# Swapping residues in an antibody against ThiS

The target was thiamine biosynthesis protein ThiS, from a Gammaproteobacteria bacterium.

Target sequence: MQISVNGEEMEVSPGFTIGKLLNLLELTPERLAVEKNGMVISRKLLTKTTLEEGDKLEIVKAIGGG

Starting antibody Fv, numbered sequentially along each chain: VH: QVQLVQSGAEVKKPGASVKVSCKVSGYNITDLTIHWVRQAPGKGLEWMGGFYFKYKAKIYAQKFQGRVTMTEDTSTDTAYMELSSLRSEDTAVYYCATLPGRDYDGDYDVPWGRGTLVTVSS VL: QSALTQPPSASGSPGQSVTISCTGTSSDIGDYDYVSWYQQHPGKAPKLMIYENSKRPSGVPDRFSGSKSGNTASLTVSGLQAEDEADYYCSSFLRIRGSYVFGTGTKVTVL

Folding the sequences together gives this model.
Amino acid sequence: MQISVNGEEMEVSPGFTIGKLLNLLELTPERLAVEKNGMVISRKLLTKTTLEEGDKLEIVKAIGGG
Amino acid sequence: QVQLVQSGAEVKKPGASVKVSCKVSGYNITDLTIHWVRQAPGKGLEWMGGFYFKYKAKIYAQKFQGRVTMTEDTSTDTAYMELSSLRSEDTAVYYCATLPGRDYDGDYDVPWGRGTLVTVSS
Amino acid sequence: QSALTQPPSASGSPGQSVTISCTGTSSDIGDYDYVSWYQQHPGKAPKLMIYENSKRPSGVPDRFSGSKSGNTASLTVSGLQAEDEADYYCSSFLRIRGSYVFGTGTKVTVL
Repeated sequence: MQISVNGEEMEVSPGFTIGKLLNLLELTPERLAVEKNGMVISRKLLTKTTLEEGDKLEIVKAIGGG
Repeated sequence: QVQLVQSGAEVKKPGASVKVSCKVSGYNITDLTIHWVRQAPGKGLEWMGGFYFKYKAKIYAQKFQGRVTMTEDTSTDTAYMELSSLRSEDTAVYYCATLPGRDYDGDYDVPWGRGTLVTVSS
Repeated sequence: QSALTQPPSASGSPGQSVTISCTGTSSDIGDYDYVSWYQQHPGKAPKLMIYENSKRPSGVPDRFSGSKSGNTASLTVSGLQAEDEADYYCSSFLRIRGSYVFGTGTKVTVL
């Protein structure tokens, strides 16, 4: 199935999760925010959130006191 | 160590397709990511896409979207790249390569294939 | 995607140092992005010299060093030897996009 990550097209298998995506990209969620189709996905839900055909993800640097 | 053995040189006409193979030895292909990188004569390196076999995930460079297809045959540990609608500017050496990821610790070579020359001429 | 910008050439005498810059936008060399450097001799596949901005693979001499600051990465080759005459490419792994981009390449000549 096709998804988009920060404007890059990616083909993944059905049932792919945002948690698997972050592992593939070698990213940790502590310093990131993830939006799926314009809605922020909380960090604790990332491993449970499955992707669907045509999902658009935006991964951005989380702005914290950091 | 991991070795990548590529198929031989090809000569194609404009409009044809080419499929380059990359056989992996010395490692389980399912634990690798195979990238395809090309180099036109006298030019620099250009990333075409990557196949993350562990995740069955494929990322294509935008320039090649719709023309490049990456596939695998895990029974033979072989990755494939097919480029369609060939033009003369597609004349290049095509490499398969592993590129360093998070689990790379520097203890081994990061292998590149020797390259496959694809010549597109009338 | 645009290539990363490198000087087309650099040169030095044996024993001297050369430094090659690799410049991108914040989206091509950002905080999360990993820069690598490759050496390519004529007719050969590229060889990894630096990964994760500044780390060396086993077998690469410590006279090869890399750094990243802002949107610019640098490769320094100290103690130049004749065998260092080659083309050098930087690359960036664009981690929030999952893609790679290579630099335009630098031909290093040992005088």

All structures and binding effects here were predicted by computer rather than measured in a lab.

## Round 1: light-chain Y32L

Light-chain Tyr32, in CDR-L1, packed against target Leu32 and Lys61 and hydrogen-bonded to the backbone of target Arg31. Here's my read on Y32L: probably no real difference in affinity.

The leucine only grazed target Leu27 and Leu32, and light-chain Ile96 lost its backbone hydrogen bond to target Asn6. The tyrosine's contacts were apparently dispensable, but the starting design remained the running best.

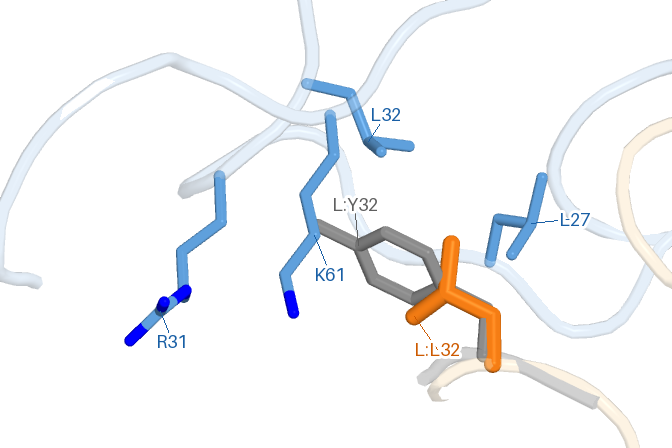
Light-chain Y32L near target Leu27, Arg31, Leu32 and Lys61, with the old side chain gray, the new one orange and target residues blue. Only one of the repeated predictions is pictured each time, with dashes for its possible hydrogen bonds; the text counts only contacts that most of the models share.

## Round 2: heavy-chain G101N, light-chain F93R

Heavy-chain Gly101, in CDR-H3, brushed target Glu26, while light-chain Phe93, in CDR-L3, packed against it. Note re G101N plus F93R: predicted to improve affinity for the target.

Arg93 formed a salt bridge with Glu26, Asn101 stayed at its fringe, and light-chain Tyr32 lost its bond to target Arg31. A positive charge plausibly suited the glutamate better than a phenyl ring, though neither swap was tested alone. The pair became the running best.

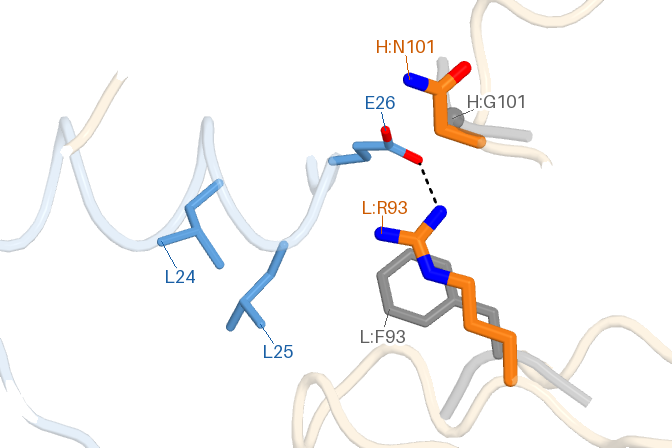
Light-chain F93R and heavy-chain G101N near target Leu24, Leu25 and Glu26.

## Round 3: light-chain I96F

Light-chain Ile96, in CDR-L3, rested on target Leu27 and hydrogen-bonded through its backbone to target Asn6. I checked I96F in silico, and it looked like a binder upgrade.

Phe96 kept both interactions and also reached target Leu32, Ile59 and Val60. The larger ring probably covered a hydrophobic patch that isoleucine had left partly exposed. This swap was carried forward.

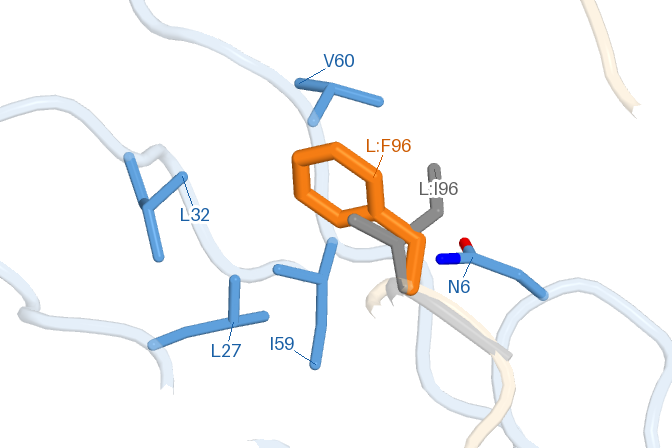
Light-chain I96F with target Asn6, Leu27, Leu32, Ile59 and Val60.

## Round 4: heavy-chain T33N, L99F, G106A

Heavy-chain Thr33, in CDR-H1, and Leu99 and Gly106, in CDR-H3, had no lasting contact with ThiS. In the T33N/L99F/G106A mutant, predicted target binding was enhanced.

The new residues stayed off the target too. Elsewhere, light-chain Tyr32 settled against target Leu32, and light-chain Arg93 gained a hydrogen bond to the backbone of target Leu24. The swaps may have adjusted the loops indirectly, with no way to credit any one. All three joined the running best.

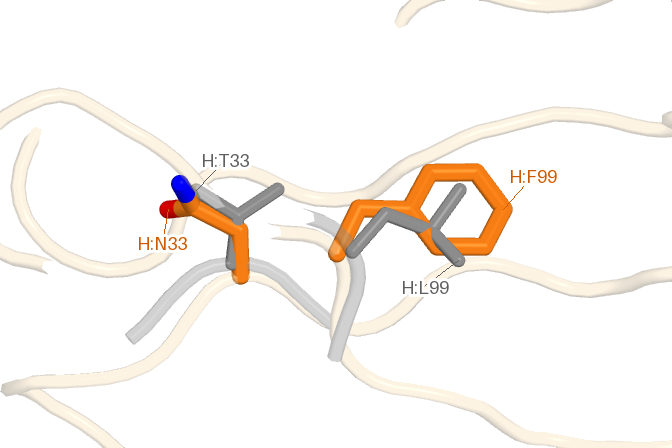
Heavy-chain T33N and L99F, with no target residue close enough to draw.

## Round 5: heavy-chain F53P, N101R, light-chain Y34F

Heavy-chain Asn101 skimmed target Glu26; heavy-chain Phe53 and light-chain Tyr34 held no steady contact. The predicted effect of F53P, N101R and Y34F on binding was neutral.

Arg101 still only skimmed Glu26, and the other two remained uninvolved. Heavy-chain Asp103 came near the like-charged Glu26, and light-chain Ser99 packed on target Glu8. Heavy-chain Lys58 lost its salt bridge to target Glu11, and light-chain Phe96 its bond to target Asn6. These shifts apparently mattered little overall, and the swaps were not kept.

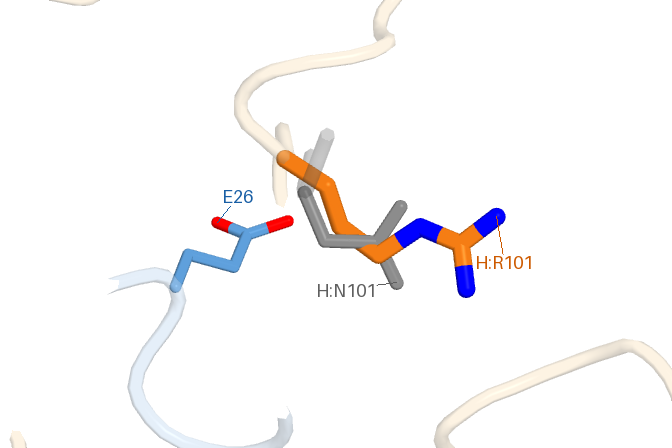
Heavy-chain N101R beside target Glu26.

## Round 6: light-chain G98S

Light-chain Gly98, in CDR-L3, made only glancing contact with target Leu25. Here's my read on G98S: probably a loss in affinity.

Serine brushed target Glu8, Met10 and Leu25 without forming a hydrogen bond. The loop may have needed glycine's small size or backbone freedom here, so Gly98 stayed.

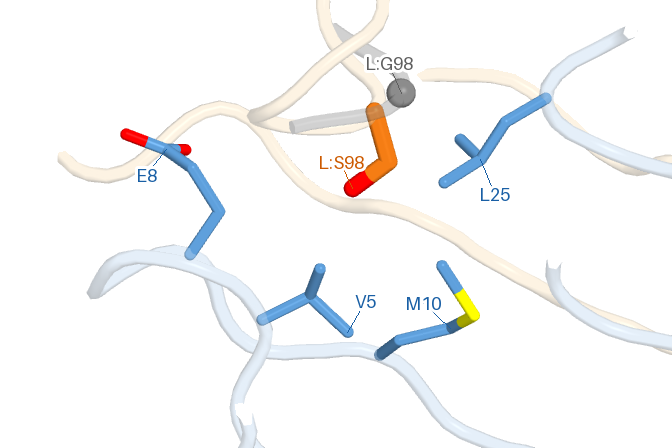
Light-chain G98S near target Val5, Glu8, Met10 and Leu25.

## Round 7: light-chain R97E, G98M

Light-chain Arg97 lay against target Asn6 and Glu8, next to Gly98 and its faint contact with target Leu25. Note re R97E plus G98M: predicted to weaken affinity for the target severely.

The complex could not be modelled with confidence, so its contacts were unknown. Glutamate could have repelled Glu8, and methionine could have crowded a spot where even serine fared poorly. Both were discarded.

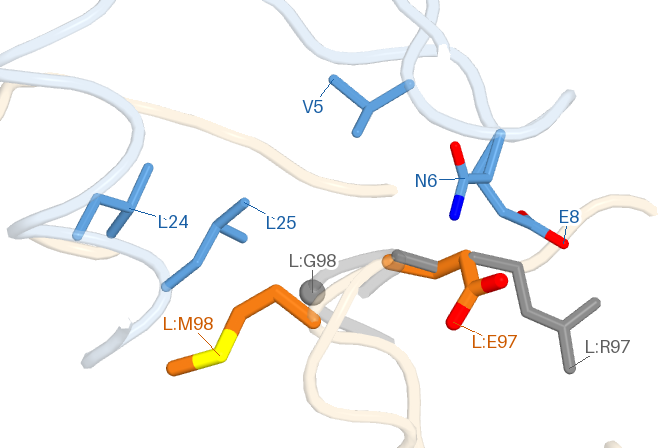
Light-chain R97E and G98M with target Val5, Asn6, Glu8, Leu24 and Leu25.

## Round 8: heavy-chain Y55R, K56V, light-chain R93K

In CDR-H2, heavy-chain Tyr55 packed against target Phe16, Asn23 and Leu24, while Lys56 grazed target Glu11, Val12 and Ser13. Light-chain Arg93 held target Glu26 and the Leu24 backbone. Checked in silico, Y55R/K56V/R93K looked like a major downgrade.

Arg55 made no stable contact, and Lys93 kept only the salt bridge. Val56 packed on Phe16 and hydrogen-bonded through its backbone to Ser13, and heavy-chain Arg102 bonded to Asn23. Those gains probably could not replace the aromatic packing and Arg93's fuller grip. The running best stood.

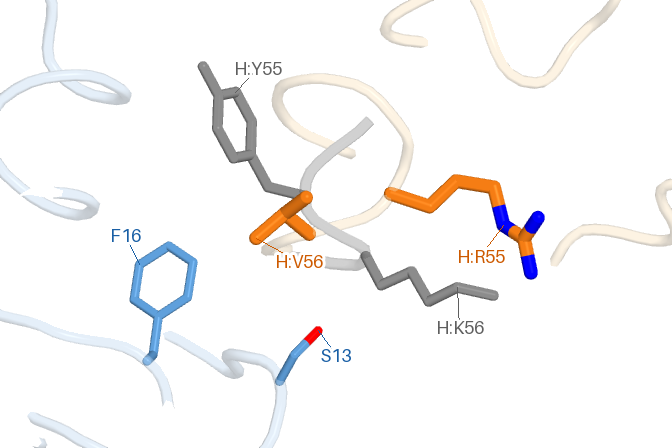
Heavy-chain Y55R and K56V near target Ser13 and Phe16, with the old binder laid onto the new pose.

## Round 9: heavy-chain I59L, light-chain D31N, S99E

Heavy-chain Ile59 sat on target Met10, light-chain Asp31 formed a salt bridge with target Lys61, and light-chain Ser99 just reached target Glu8. In the I59L/D31N/S99E mutant, predicted target binding was greatly diminished.

Leu59 still packed on Met10, but Asn31 let go of Lys61, and Glu99 pressed its negative charge against Glu8. Light-chain Tyr32 and Arg93 also lost packing on target Leu32 and Glu26, respectively. Removing an attraction while adding a repulsion was the likeliest cause. None was retained.

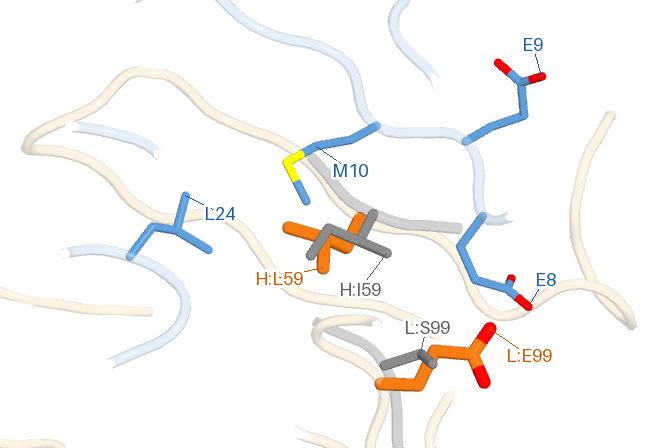
Heavy-chain I59L and light-chain S99E near target Glu8, Glu9, Met10 and Leu24.

## Round 10: light-chain Y32W

In the running best, light-chain Tyr32 leaned on target Leu32 and Lys61. The computed effect of Y32W on binding was neutral.

Tryptophan extended that packing to target Leu27 and Arg31, and heavy-chain Arg102 bonded to the backbone of target Asn23. Since leucine had also changed little, this position seemed indifferent to size. Tyr32 stayed.

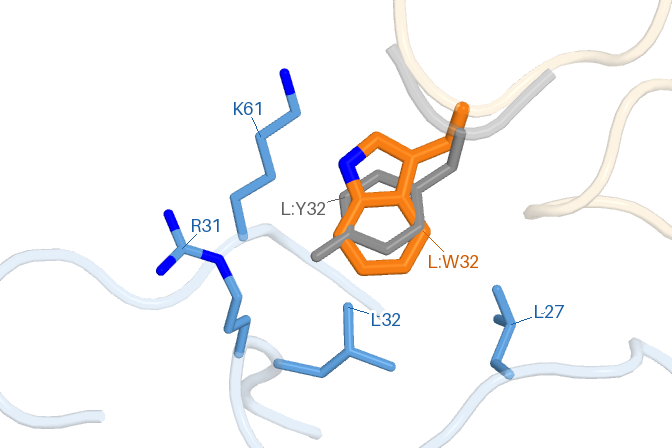
Light-chain Y32W with target Leu27, Arg31, Leu32 and Lys61.

## Round 11: heavy-chain A57S, light-chain R95S, F96L

Heavy-chain Ala57 brushed target Glu11, Val12 and Leu24. Light-chain Arg95 hydrogen-bonded to the backbone of target Leu25 and Glu26 and packed on Glu26 and Leu27, while Phe96 covered the neighboring hydrophobic patch. Here's my read on A57S, R95S and F96L: probably a large loss in affinity.

Ser57 remained peripheral, and Ser95 lost arginine's bonds and packing. Leu96 kept target Asn6 and Leu27 but fell short of Leu32, Ile59 and Val60. Light-chain Tyr32 and Arg93 gained bonds to the target backbone, apparently too little to offset the smaller CDR-L3 side chains. The set was dropped.

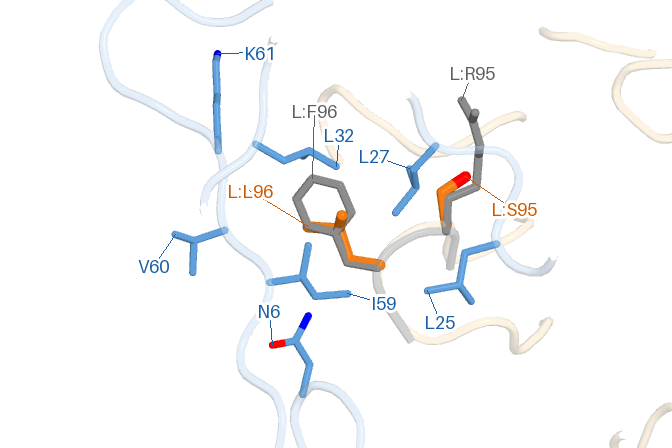
Light-chain F96L and R95S near target Leu25, Leu27, Leu32, Ile59 and Val60.

## Round 12: light-chain Y34F

Light-chain Tyr34, in CDR-L1, did not consistently touch ThiS. Note re Y34F, this time alone: expected to leave affinity as is.

Phenylalanine made no steady contact either, suggesting the hydroxyl contributed little. The running best was unchanged.

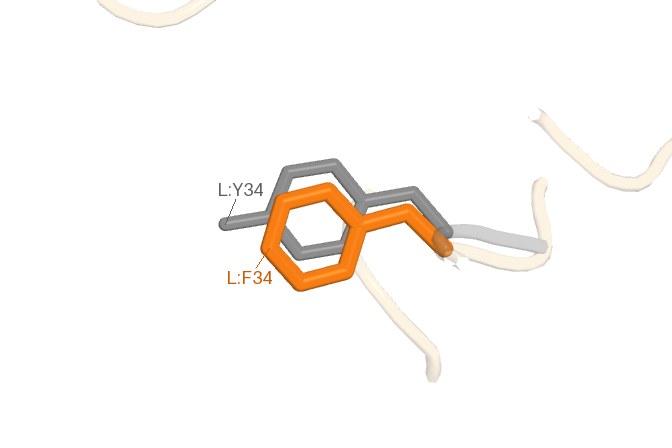
Light-chain Y34F, with no target residue close enough to draw.

## Round 13: heavy-chain D105E

Heavy-chain Asp105, in CDR-H3, had no regular partner on the target. I checked D105E in silico, and it looked like a wash.

Glutamate preserved the charge, and its extra length found nothing to hold. Asp105 stayed.

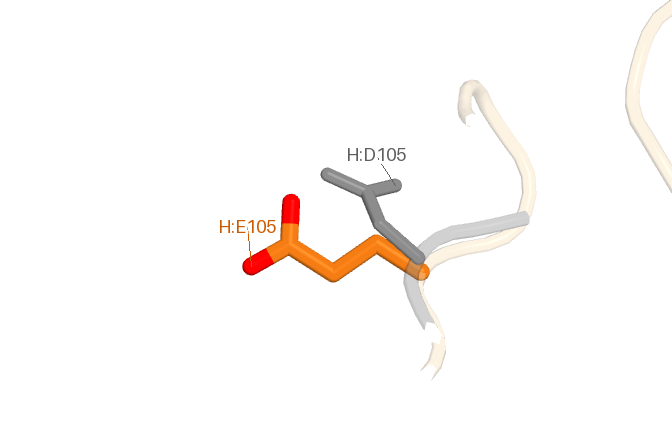
Heavy-chain D105E, with no target residue in drawing range.

## Round 14: heavy-chain K56R

Heavy-chain Lys56 lightly touched target Glu11, Val12 and Ser13. In the K56R mutant, predicted target binding was preserved.

Arginine grazed the same residues without a salt bridge, so the two bases seemed interchangeable. Heavy-chain Ile59 and light-chain Ser99 picked up packing on target Glu8, but the swap was not adopted.

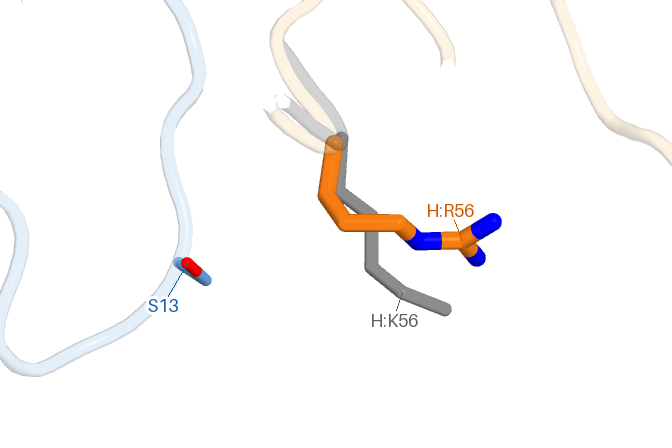
Heavy-chain K56R beside target Ser13.

## Round 15: heavy-chain N101R, D105E

Heavy-chain Asn101 sat at the edge of target Glu26, and Asp105 had no steady contact. The modelled effect of N101R plus D105E on binding was neutral.

Glu105 stayed clear, and Arg101 again failed to pair with Glu26. A nearby opposite charge probably needed the right geometry to help. Neither swap was kept.

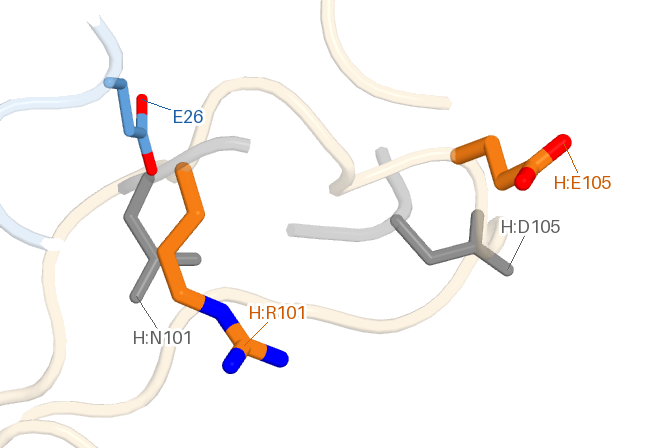
Heavy-chain N101R and D105E with target Glu26.

## Round 16: heavy-chain Y52I, Y55W, I59T

In CDR-H2, heavy-chain Tyr52 packed on target Leu24, Tyr55 on target Phe16, Asn23 and Leu24, and Ile59 on target Met10. Here's my read on Y52I, Y55W and I59T: probably a steep loss in affinity.

Every position kept its partners, and Trp55 added target Lys20, though light-chain Arg93 lost its bond to the Leu24 backbone. The contacts did not readily explain so large a drop; a poorer fit was one possibility. The running best held.

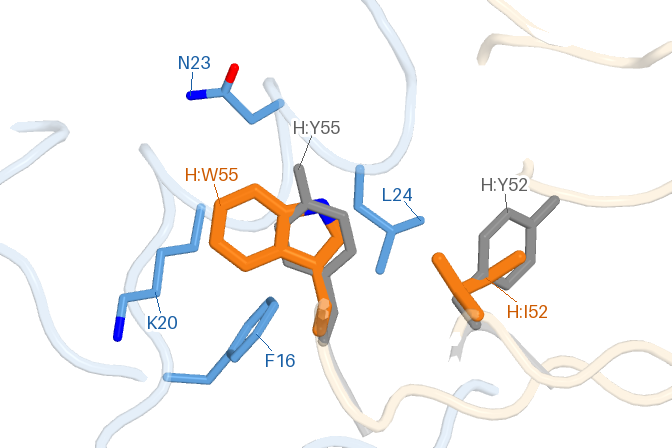
Heavy-chain Y55W and Y52I near target Phe16, Lys20, Asn23 and Leu24.

## Round 17: heavy-chain N28S

Heavy-chain Asn28, in CDR-H1, made no sustained contact with ThiS. Note re N28S: predicted to leave affinity essentially unchanged.

Serine was equally uninvolved, which probably explained the result, and Asn28 stayed.

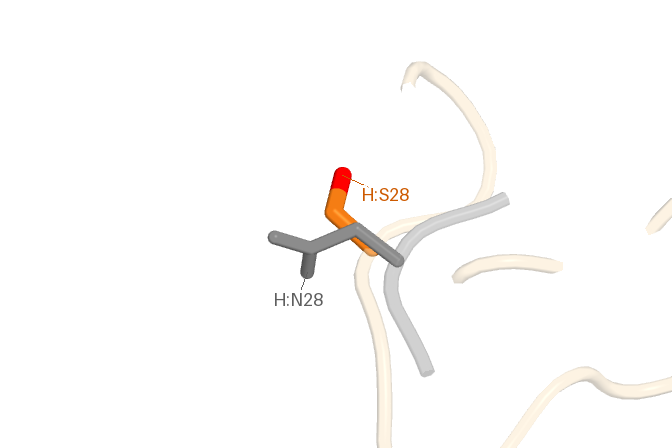
Heavy-chain N28S, with no target residue close enough to draw.

## The final design

The overall best came from round 4, carrying heavy-chain T33N, L99F, G101N and G106A with light-chain F93R and I96F. It was predicted to bind far better than the start, with a confidently modelled interface.

Final sequence: VH: QVQLVQSGAEVKKPGASVKVSCKVSGYNITDLNIHWVRQAPGKGLEWMGGFYFKYKAKIYAQKFQGRVTMTEDTSTDTAYMELSSLRSEDTAVYYCATFPNRDYDADYDVPWGRGTLVTVSS VL: QSALTQPPSASGSPGQSVTISCTGTSSDIGDYDYVSWYQQHPGKAPKLMIYENSKRPSGVPDRFSGSKSGNTASLTVSGLQAEDEADYYCSSRLRFRGSYVFGTGTKVTVL

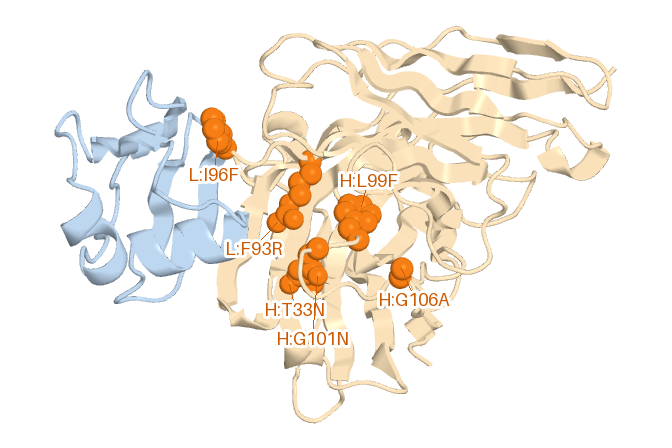
The final complex, with the target pale blue, the binder pale orange and side chains that differ from the start as orange spheres.

## What ThiS wants from a binder

The predictions favored a CDR-L3 combining aromatic bulk with positive charge. Light-chain Phe96, the only improvement isolated as a single swap, covered target Leu27, Leu32, Ile59 and Val60. Light-chain Arg93 and Arg95 gripped target Glu26 and the adjacent backbone, Arg97 lay against target Asn6 and Glu8, and position 98 did best as glycine.

The favored design also kept heavy-chain Tyr52 and Tyr55 on the target helix around Leu24, Ile59 on target Met10 and Arg102 on target Glu26. Salt bridges joined heavy-chain Lys58 to target Glu11 and light-chain Asp31 to target Lys61. Light-chain 32 and 34 and heavy-chain 28, 101 and 105 tolerated the swaps tried.

The predictions argued against acidic residues near target Glu8, smaller side chains at light-chain 93, 95 and 96, neutralizing light-chain Asp31 and replacing the CDR-H2 tyrosines. Those warnings came from combined swaps, so each position's share remained uncertain.